The starting design was an antibody Fv modelled against acylphosphatase, with loops from both its heavy and light chains resting on the target's loops and on the helix and strand residues beside them.

Target sequence: MIRRRVVVSGDVQGVFFRDTCRRTAEKHGVAGWVRNLPDGAVEAVFEGEPERVQQLVDWAGEGPPMATVNTVSVHEEEPEGTRGFEIRPSPGGF

Starting design: VH: QVQLVQSGAEVKKPGASVKVSCKASGYTFIGFNIHWVRQAPGQGLEWMGRILPFTGITKYAPRLQDRVTMTRDTSTSTVYMELSSLRSEDTAVYYCARIDEVHYSIAYWGQGTTVTVSS VL: DVVMTQSPLSLPVTLGQPASISCKSSQSLALVPNFHPLNWFQQRPGQSPRRLIYEASNRSSGVPDRFSGSGSGTDFTLKISRVEAEDVGVYYCMQDYQDPLTFGQGTRLEIK

Backbone model:
């Protein structure tokens, strides 16, 4: 079990990023969450088996077809026993 | 109630530019992409591009990218579409449109702005 | 570019009868299984477009239940179970799967 936090910059909001992320995570059995940030980035947390978490990190670097991903920052975290995958509210209410 | 109110009709000569405004109200302006779609007389709809007002990031249709510029003014909750080097085939109704928050697909449309390009 | 092809382009219908409009894309619109960025818009004479359907099959708020969408992959259908006079207009499918966003040619629905 590993946990990774990613922040994705670029043209990544309003392009189905969060919904596609959730569906992809569910397909691979990865727990966590995803949200839009006020600065235009997308933030996600992936928790699960190392290989499956890496698949989600790789996917986040591509995004859905309408996205343009400029950067992905990845930070390791201690696993929290997270279950399921959700879209979280953005800070600042959007 | 989400509203998009566009500027009035324009008549232009070939080679000129036009700048159409779209004033948004009834929601938090900066968080939602605004798209521009045009419709020539008796024709279908053509996507021109989009802007995210928060960042100012734009994406343009490849056919128009050399001539179109989209901008925003967050202090007035207004987006702008400027089309340069106008041709007669640019005669159309120009719409701004906003995505909805939950499904991120185009849901709310302005009333349209008629731009006529004639010599 | 994803090409969207509608048929028929002209659809005369008797009041109270069903109507069906086909939209085909030049490539699959599946972002993931069961998620298709495919939309249907109605444009009444002299009006701005109005979204009827999003994600291929979900009815927008305030749209009568006589409208339904279906399909997957490359083949999509808009159905009106019983046409009413207020349904006169042009119907467009649109994909927002990838840039540039593209519309079908439109289907003109008329009461005969």
């Amino acid at each position: 079990m590993i946990r990774r936090r990613v922040v994705v910059s670029g043209d990544v909001q309003g392009v189905f990023f969060r919904d596609t992320c959730r569906r992809t995570a569910e397909k691979h059995g990865v727990a966590g969450w995803v949200r839009n940030l006020p600065d235009g980035a997308v933030e996600a947390v992936f928790e699960g088996e190392p290989e499956r978490v890496q698949q989600l990190v790789d996917w986040a670097g591509e995004g859905p077809p309408m996205a343009t991903v400029n950067t992905v920052s990845v930070h390791e975290e201690e696993p929290e026993g997270t279950r399921g995958f959700e879209i979280r509210p953005s800070p600042g209410g959007f | 109630q989400v509203q998009l109110v566009q500027s009035g009709a324009e008549v232009k000569k070939p080679g000129a530019s036009v700048k159409v405004s779209c004033k948004a109200s009834g929601y938090t302006f900066i968080g939602f992409n605004i798209h521009w779609v045009r419709q020539a007389p008796g024709q279908g709809l053509e996507w021109m591009g989009r802007i995210l007002p928060f960042t100012g990031i734009t994406k343009y249709a490849p056919r128009l990218q050399d001539r179109v510029t989209m901008t925003r003014d967050t202090s007035t909750s207004t987006v702008y579409m400027e089309l340069s080097s106008l041709r007669s085939e640019d005669t159309a109704v120009y719409y701004c449109a906003r995505i909805d928050e939950v499904h991120y697909s185009i849901a709310y449309w302005g009333q349209g702005t008629t731009v006529t390009v004639s010599s | 570019d994803v090409v969207m092809t509608q048929s028929p382009l002209s659809l005369p219908v008797t009041l109270g009868q069903p109507a069906s409009i086909s939209c085909k894309s030049s490539q699959s619109l599946a972002l993931v299984p069961n998620f298709h960025p495919l939309n249907w818009f109605q444009q009444r004479p002299g009006q701005s477009p109005r979204r009827l359907i999003y994600e291929a099959s979900n009815r927008s708020s305030g749209v009568p239940d006589r409208f339904s969408g279906s399909g997957s992959g490359t083949d999509f259908t808009l159905k009106i179970s019983r046409v009413e006079a207020e349904d006169v207009g042009v119907y467009y499918c649109m994909q927002d799967y990838q840039d540039p966003l593209t519309f079908g040619q439109g289907t003109r629905l008329e009461i005969k």

Binder residues carry the prefix H: or L:, target residues carry none, and numbering is sequential along each chain. The light chain gathered around the target's Phe16, Pro65 and Met66 and reached Asp19 and Arg23 on the helix. The heavy chain met Asp11, Phe16, Arg18 and the stretch from Pro38 to Gly40. Binding was never measured, and every structure and outcome here is a computed prediction.

As a variant of the starting design, L:D99K was predicted to be a weaker binder. L:Asp99, in CDR-L3, had only grazed Met66, and the lysine mutant could not be placed reliably on the target. Reversing the charge may have mattered, but so faint a contact does not explain the loss.

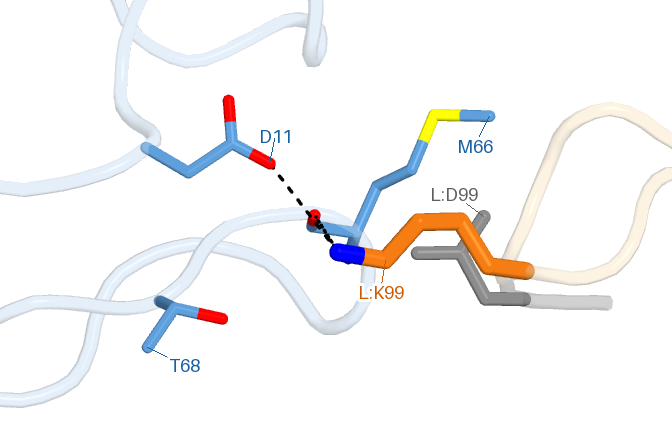
L:D99K near target Asp11, Met66 and Thr68, with the old side chain gray, the new one orange and target residues blue, as in all close-ups. Throughout, dashed lines are the polar contacts of just the one model drawn; some don't hold up in repeat predictions, and the text doesn't count them.

The H:E101D mutant's computed affinity probably stayed level with that of the starting design. Neither acid at this CDR-H3 position held a steady contact with the target. Elsewhere, L:Asp99 replaced L:Leu101 against Met66, and H:Tyr104 lost its hydrogen bond to Arg18. The swap was not kept.

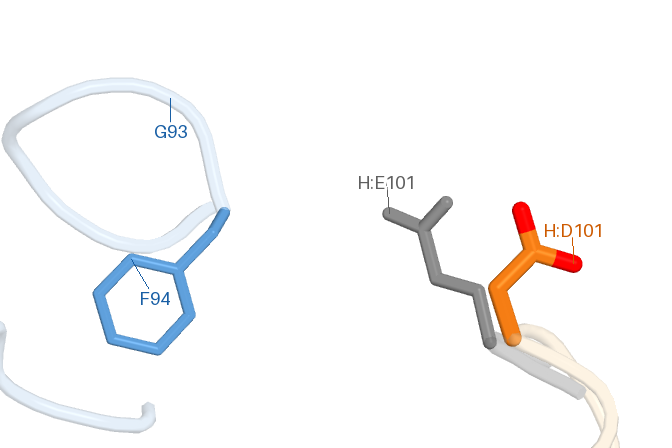
H:E101D with target Gly93 and Phe94.

With L:F35I, the binder was expected to bind far less tightly than the starting design. L:Phe35, in CDR-L1, had lain against Phe16, Asp19 and Arg23, whereas isoleucine gave no dependable pose. A broad, flat ring can probably cover this face of the helix in a way that a shorter, branched side chain cannot.

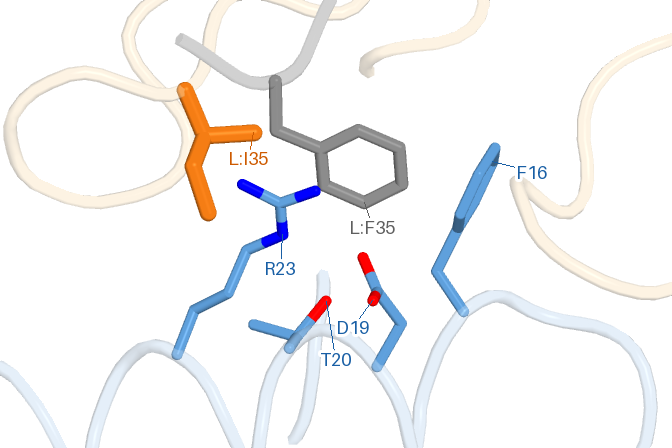
L:F35I with target Phe16, Asp19, Thr20 and Arg23.

L:D96M left the binder's modelled hold on the target tighter than at the start. Both side chains at this CDR-L3 position touched Phe16, but methionine offers the ring a flexible, nonpolar partner and probably avoids the cost of burying a charge. H:Tyr104 lost contact with Arg18, while L:Glu55 was no longer close to the like charge of Asp19. This mutant became the working design, the base for further swaps.

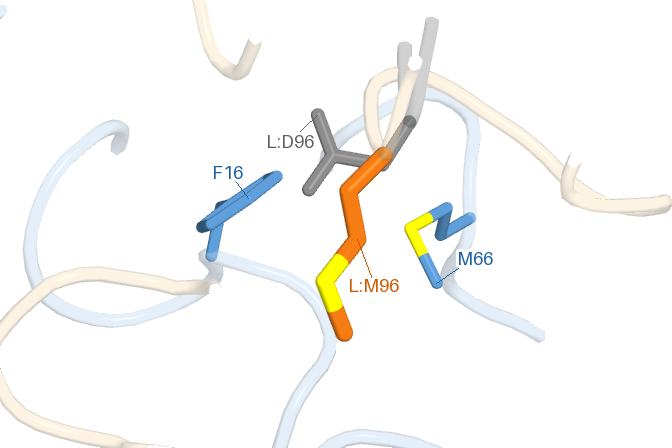
L:D96M with target Phe16 and Met66.

H:R50S, compared with the working design, was predicted to reduce affinity. H:Arg50, in CDR-H2, had formed a salt bridge with Asp11 on a target strand, and the short, neutral serine made no lasting contact. H:Lys59 gained a hydrogen bond to the Met66 backbone and L:Pro33 met Lys27, but these apparently did not make up for the bridge. L:Glu55 also returned to the vicinity of Asp19.

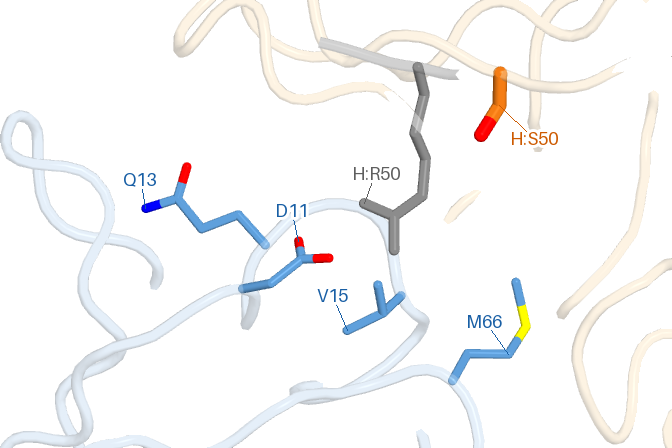
H:R50S with target Asp11, Gln13, Val15 and Met66.

As a variant of the working design, L:Y97N was a weaker binder in the prediction. L:Tyr97, in CDR-L3, had rested on Pro65, a common pairing in which an aromatic face covers the proline ring. Asparagine only brushed Pro65 and Met66, and H:Ile57 came away from Asp11. The missing ring was the likely cost.

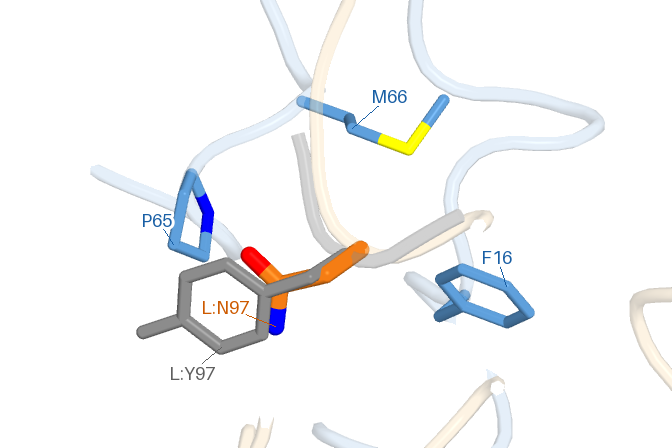
L:Y97N with target Phe16, Pro65 and Met66.

The H:N33Q mutant's predicted affinity probably remained level with the working design's. H:Asn33, in CDR-H1, had scarcely reached Gln13 and Gly14, while the longer glutamine hydrogen-bonded to the Gln13 backbone and pressed against Gly14. A new hydrogen bond often just replaces one to water, which may be why it brought no clear gain. Asparagine stayed.

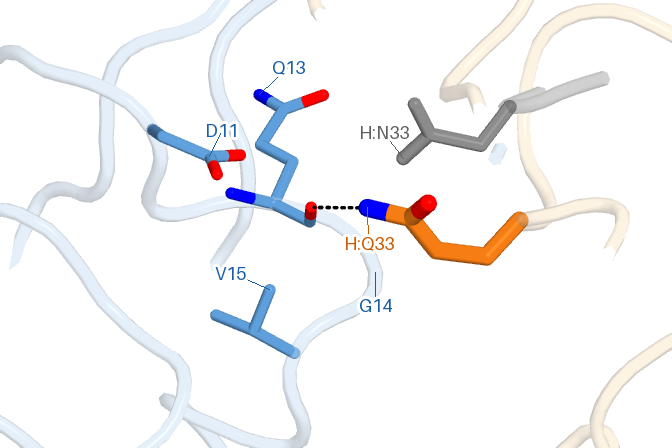
H:N33Q with target Asp11, Gln13, Gly14 and Val15.

With H:R50Y, the binder was expected to bind less tightly than the working design. Tyrosine gave up the salt bridge to Asp11 for glancing contact with Val15 and Met66, although L:Pro33 picked up Lys27. Bulk, it seems, was no substitute for a positive charge.

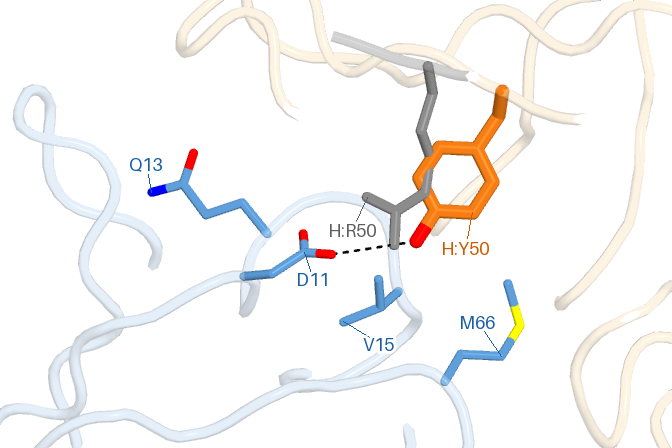
H:R50Y with target Asp11, Gln13, Val15 and Met66.

H:R50L left the predicted hold on the target far looser than the working design's. Leucine can form neither a salt bridge nor a side-chain hydrogen bond with Asp11, and no convincing complex emerged. Losing the bridge fits all three replacements, though the contacts do not show why leucine fared worse than serine or tyrosine.

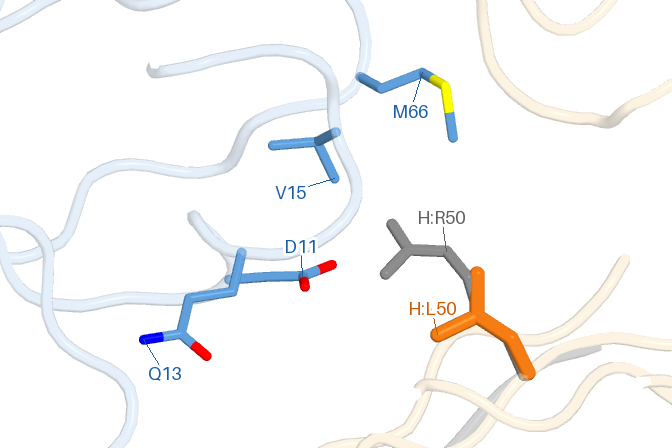
H:R50L, laid onto the earlier design's pose, with target Asp11, Gln13, Val15 and Met66.

L:P37F, compared with the working design, was predicted to reduce affinity sharply. L:Pro37, in CDR-L1, had touched Phe16 at the start but had no steady target contact in the working design, and the mutant's placement was uncertain. Proline may help to shape this loop, or phenylalanine may be too large for the space; the contacts do not settle it.

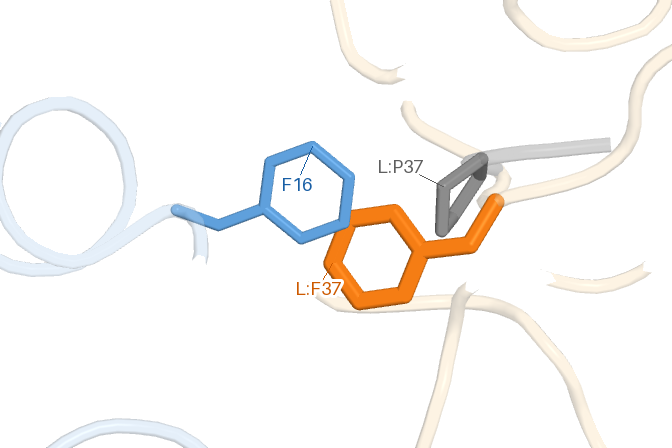
L:P37F, laid onto the earlier design's pose, with target Phe16.

As a variant of the working design, H:F54L was predicted to be a stronger binder. H:Phe54, in CDR-H2, had leaned on the loop residues Pro38 and Asp39. Leucine kept Pro38 and exchanged Asp39 for Phe94, at the end of the target chain, which also came against H:Thr28. A nonpolar side chain is plausibly better matched to that ring than to an acid. The swap joined L:D96M in the working design.

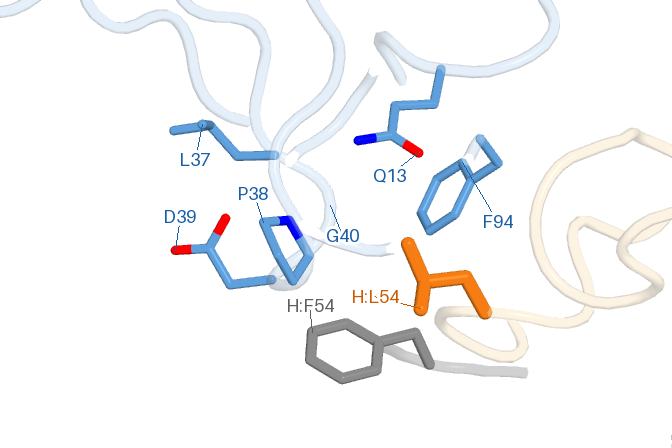
H:F54L with target Gln13, Leu37, Pro38, Asp39, Gly40 and Phe94.

The L:Y97H mutant's modelled affinity probably matched that of the new working design. Histidine sat on Pro65 as tyrosine had. Read alongside the asparagine mutant, this suggests that the position needed a flat ring more than tyrosine in particular. Tyrosine was retained.

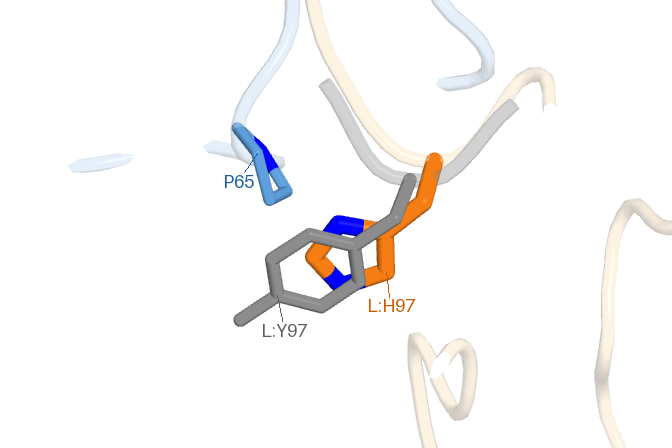
L:Y97H with target Pro65.

With H:R50L, now made alongside H:Leu54, the binder was expected to bind far less tightly than the working design. Here the arginine had bridged to Asp11, touched Met66 and hydrogen-bonded to the Met66 backbone. Leucine again yielded no trustworthy pose, so the nearby swap had apparently not eased the dependence on arginine.

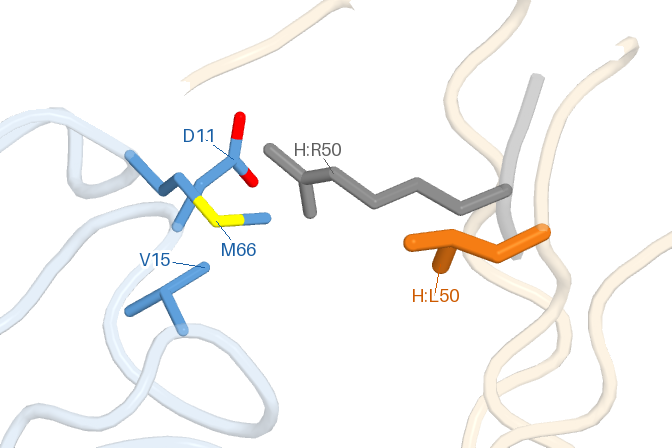
H:R50L with target Asp11, Val15 and Met66.

H:Y104D left the computed hold on the target far tighter than the working design's. H:Tyr104, in CDR-H3, had by this stage touched only Phe16. Aspartate fitted against Gly14 and Phe16, hydrogen-bonded to the backbone of Val15 and Phe16, and formed a salt bridge with Arg18. Backbone NH groups beside an arginine make a natural site for an anion, which probably explains the size of the gain.

Around it, L:Leu31 and L:Pro37 regained Phe16 and L:Phe35 regained Asp19, while H:Asn33 lost its contacts with Gly14 and H:Arg50 its packing against Met66. The swap was carried into the working design.

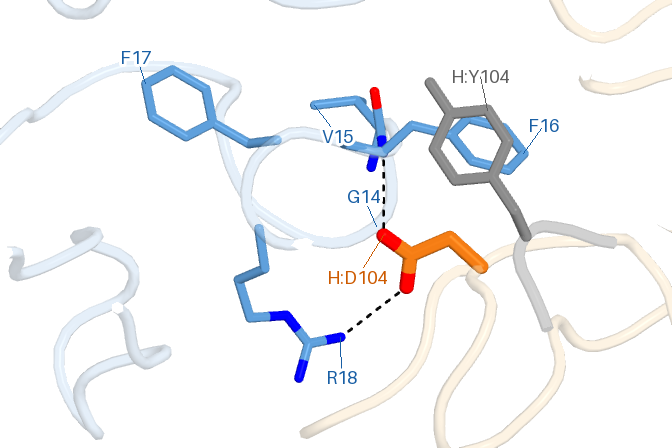
H:Y104D, with the old binder laid onto the new pose, beside target Gly14, Val15, Phe16, Phe17 and Arg18.

L:N34D, compared with this working design, was predicted to preserve affinity. Asparagine and aspartate alike only skimmed Arg23 from CDR-L1, and no salt bridge formed. An opposite charge probably adds little when it is held so loosely near its partner, and the swap was not adopted.

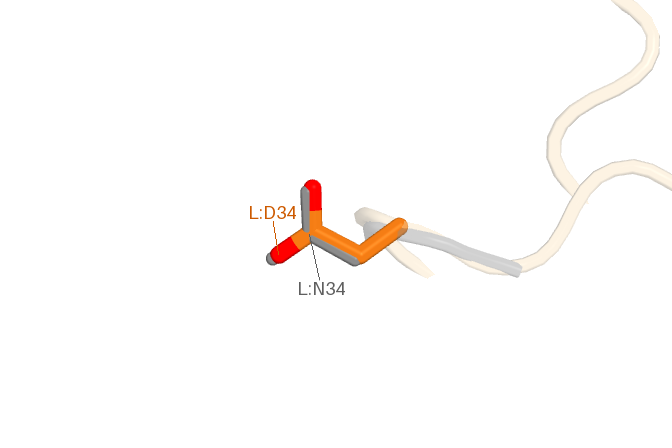
L:N34D, with no target residue close enough to be drawn.

As a variant of the working design, H:D104E was predicted to be about equally effective. Glutamate kept the salt bridge to Arg18 and the contacts with Gly14 and Phe16, while its backbone hydrogen bonds went to Gly14 and Phe16 instead of Val15 and Phe16. The site seemed to accept a carboxylate on either length of side chain. Aspartate remained.

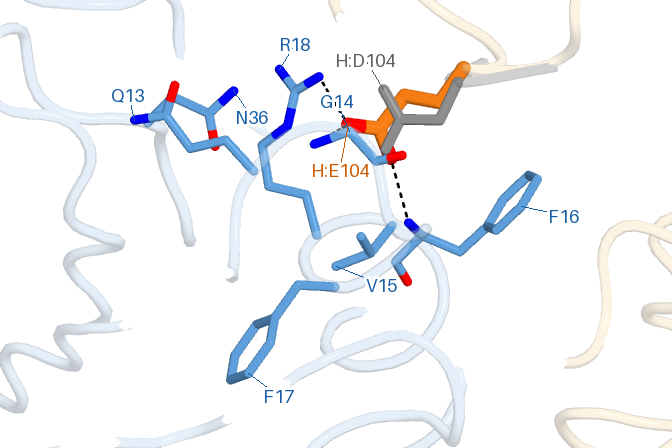
H:D104E with target Gln13 through Arg18 and Asn36.

The L:F35Y mutant's predicted affinity probably stayed level with the working design's. Tyrosine still covered Asp19, Thr20 and Arg23 but no longer Phe16, and both it and H:His103 gained hydrogen bonds to Asp19. These changes may have offset each other, and the contrast with isoleucine again points to the value of an aromatic ring. Phenylalanine was kept.

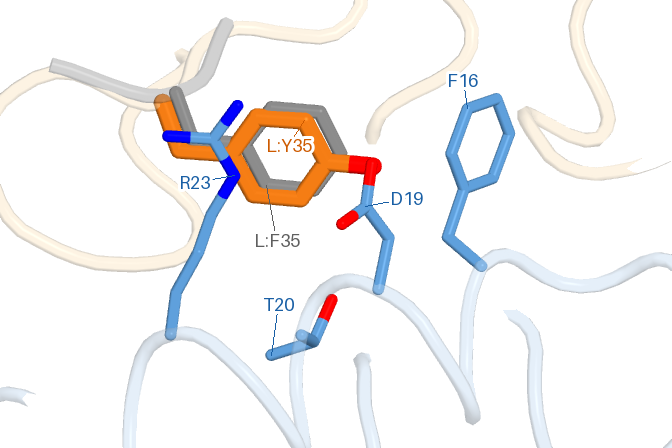
L:F35Y with target Phe16, Asp19, Thr20 and Arg23.

The best design of the series was L:D96M/H:F54L/H:Y104D, which had a confidently modelled interface and was predicted to bind far better than the start.

Final design: VH: QVQLVQSGAEVKKPGASVKVSCKASGYTFIGFNIHWVRQAPGQGLEWMGRILPLTGITKYAPRLQDRVTMTRDTSTSTVYMELSSLRSEDTAVYYCARIDEVHDSIAYWGQGTTVTVSS VL: DVVMTQSPLSLPVTLGQPASISCKSSQSLALVPNFHPLNWFQQRPGQSPRRLIYEASNRSSGVPDRFSGSGSGTDFTLKISRVEAEDVGVYYCMQMYQDPLTFGQGTRLEIK

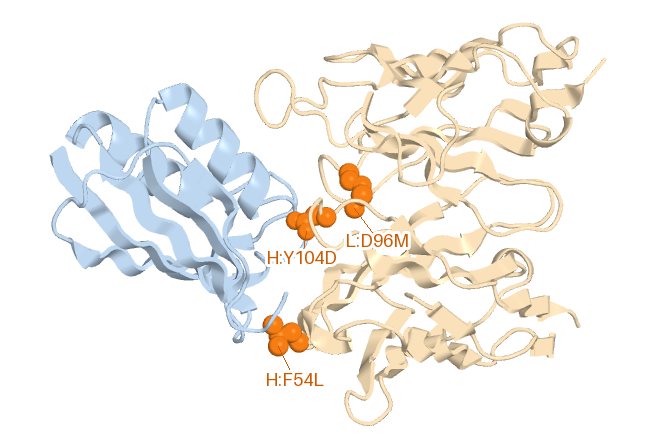
The whole final complex, with the target pale blue, the binder pale orange and the side chains that differ from the start as orange spheres.

Against this target, the predictions favor above all an acid at H:104, either aspartate or glutamate, to meet Arg18 and the loop backbone from Gly14 to Phe16, together with arginine at H:50 to pair with Asp11. Around these charged anchors they favor nonpolar packing: methionine at L:96 against Phe16 and Met66, and leucine at H:54 against Pro38 and Phe94. They also favor rings at L:35, where phenylalanine or tyrosine covers the helix, and at L:97, where tyrosine or histidine covers Pro65.

The predictions argue against replacing H:Arg50 with a neutral residue, removing either ring, putting phenylalanine in place of L:Pro37, or placing lysine at L:99. Extra hydrogen bonds from H:33 or L:35, and an acid at L:34, brought no clear predicted benefit. Charge appeared to help where the target offered it a close, complementary partner.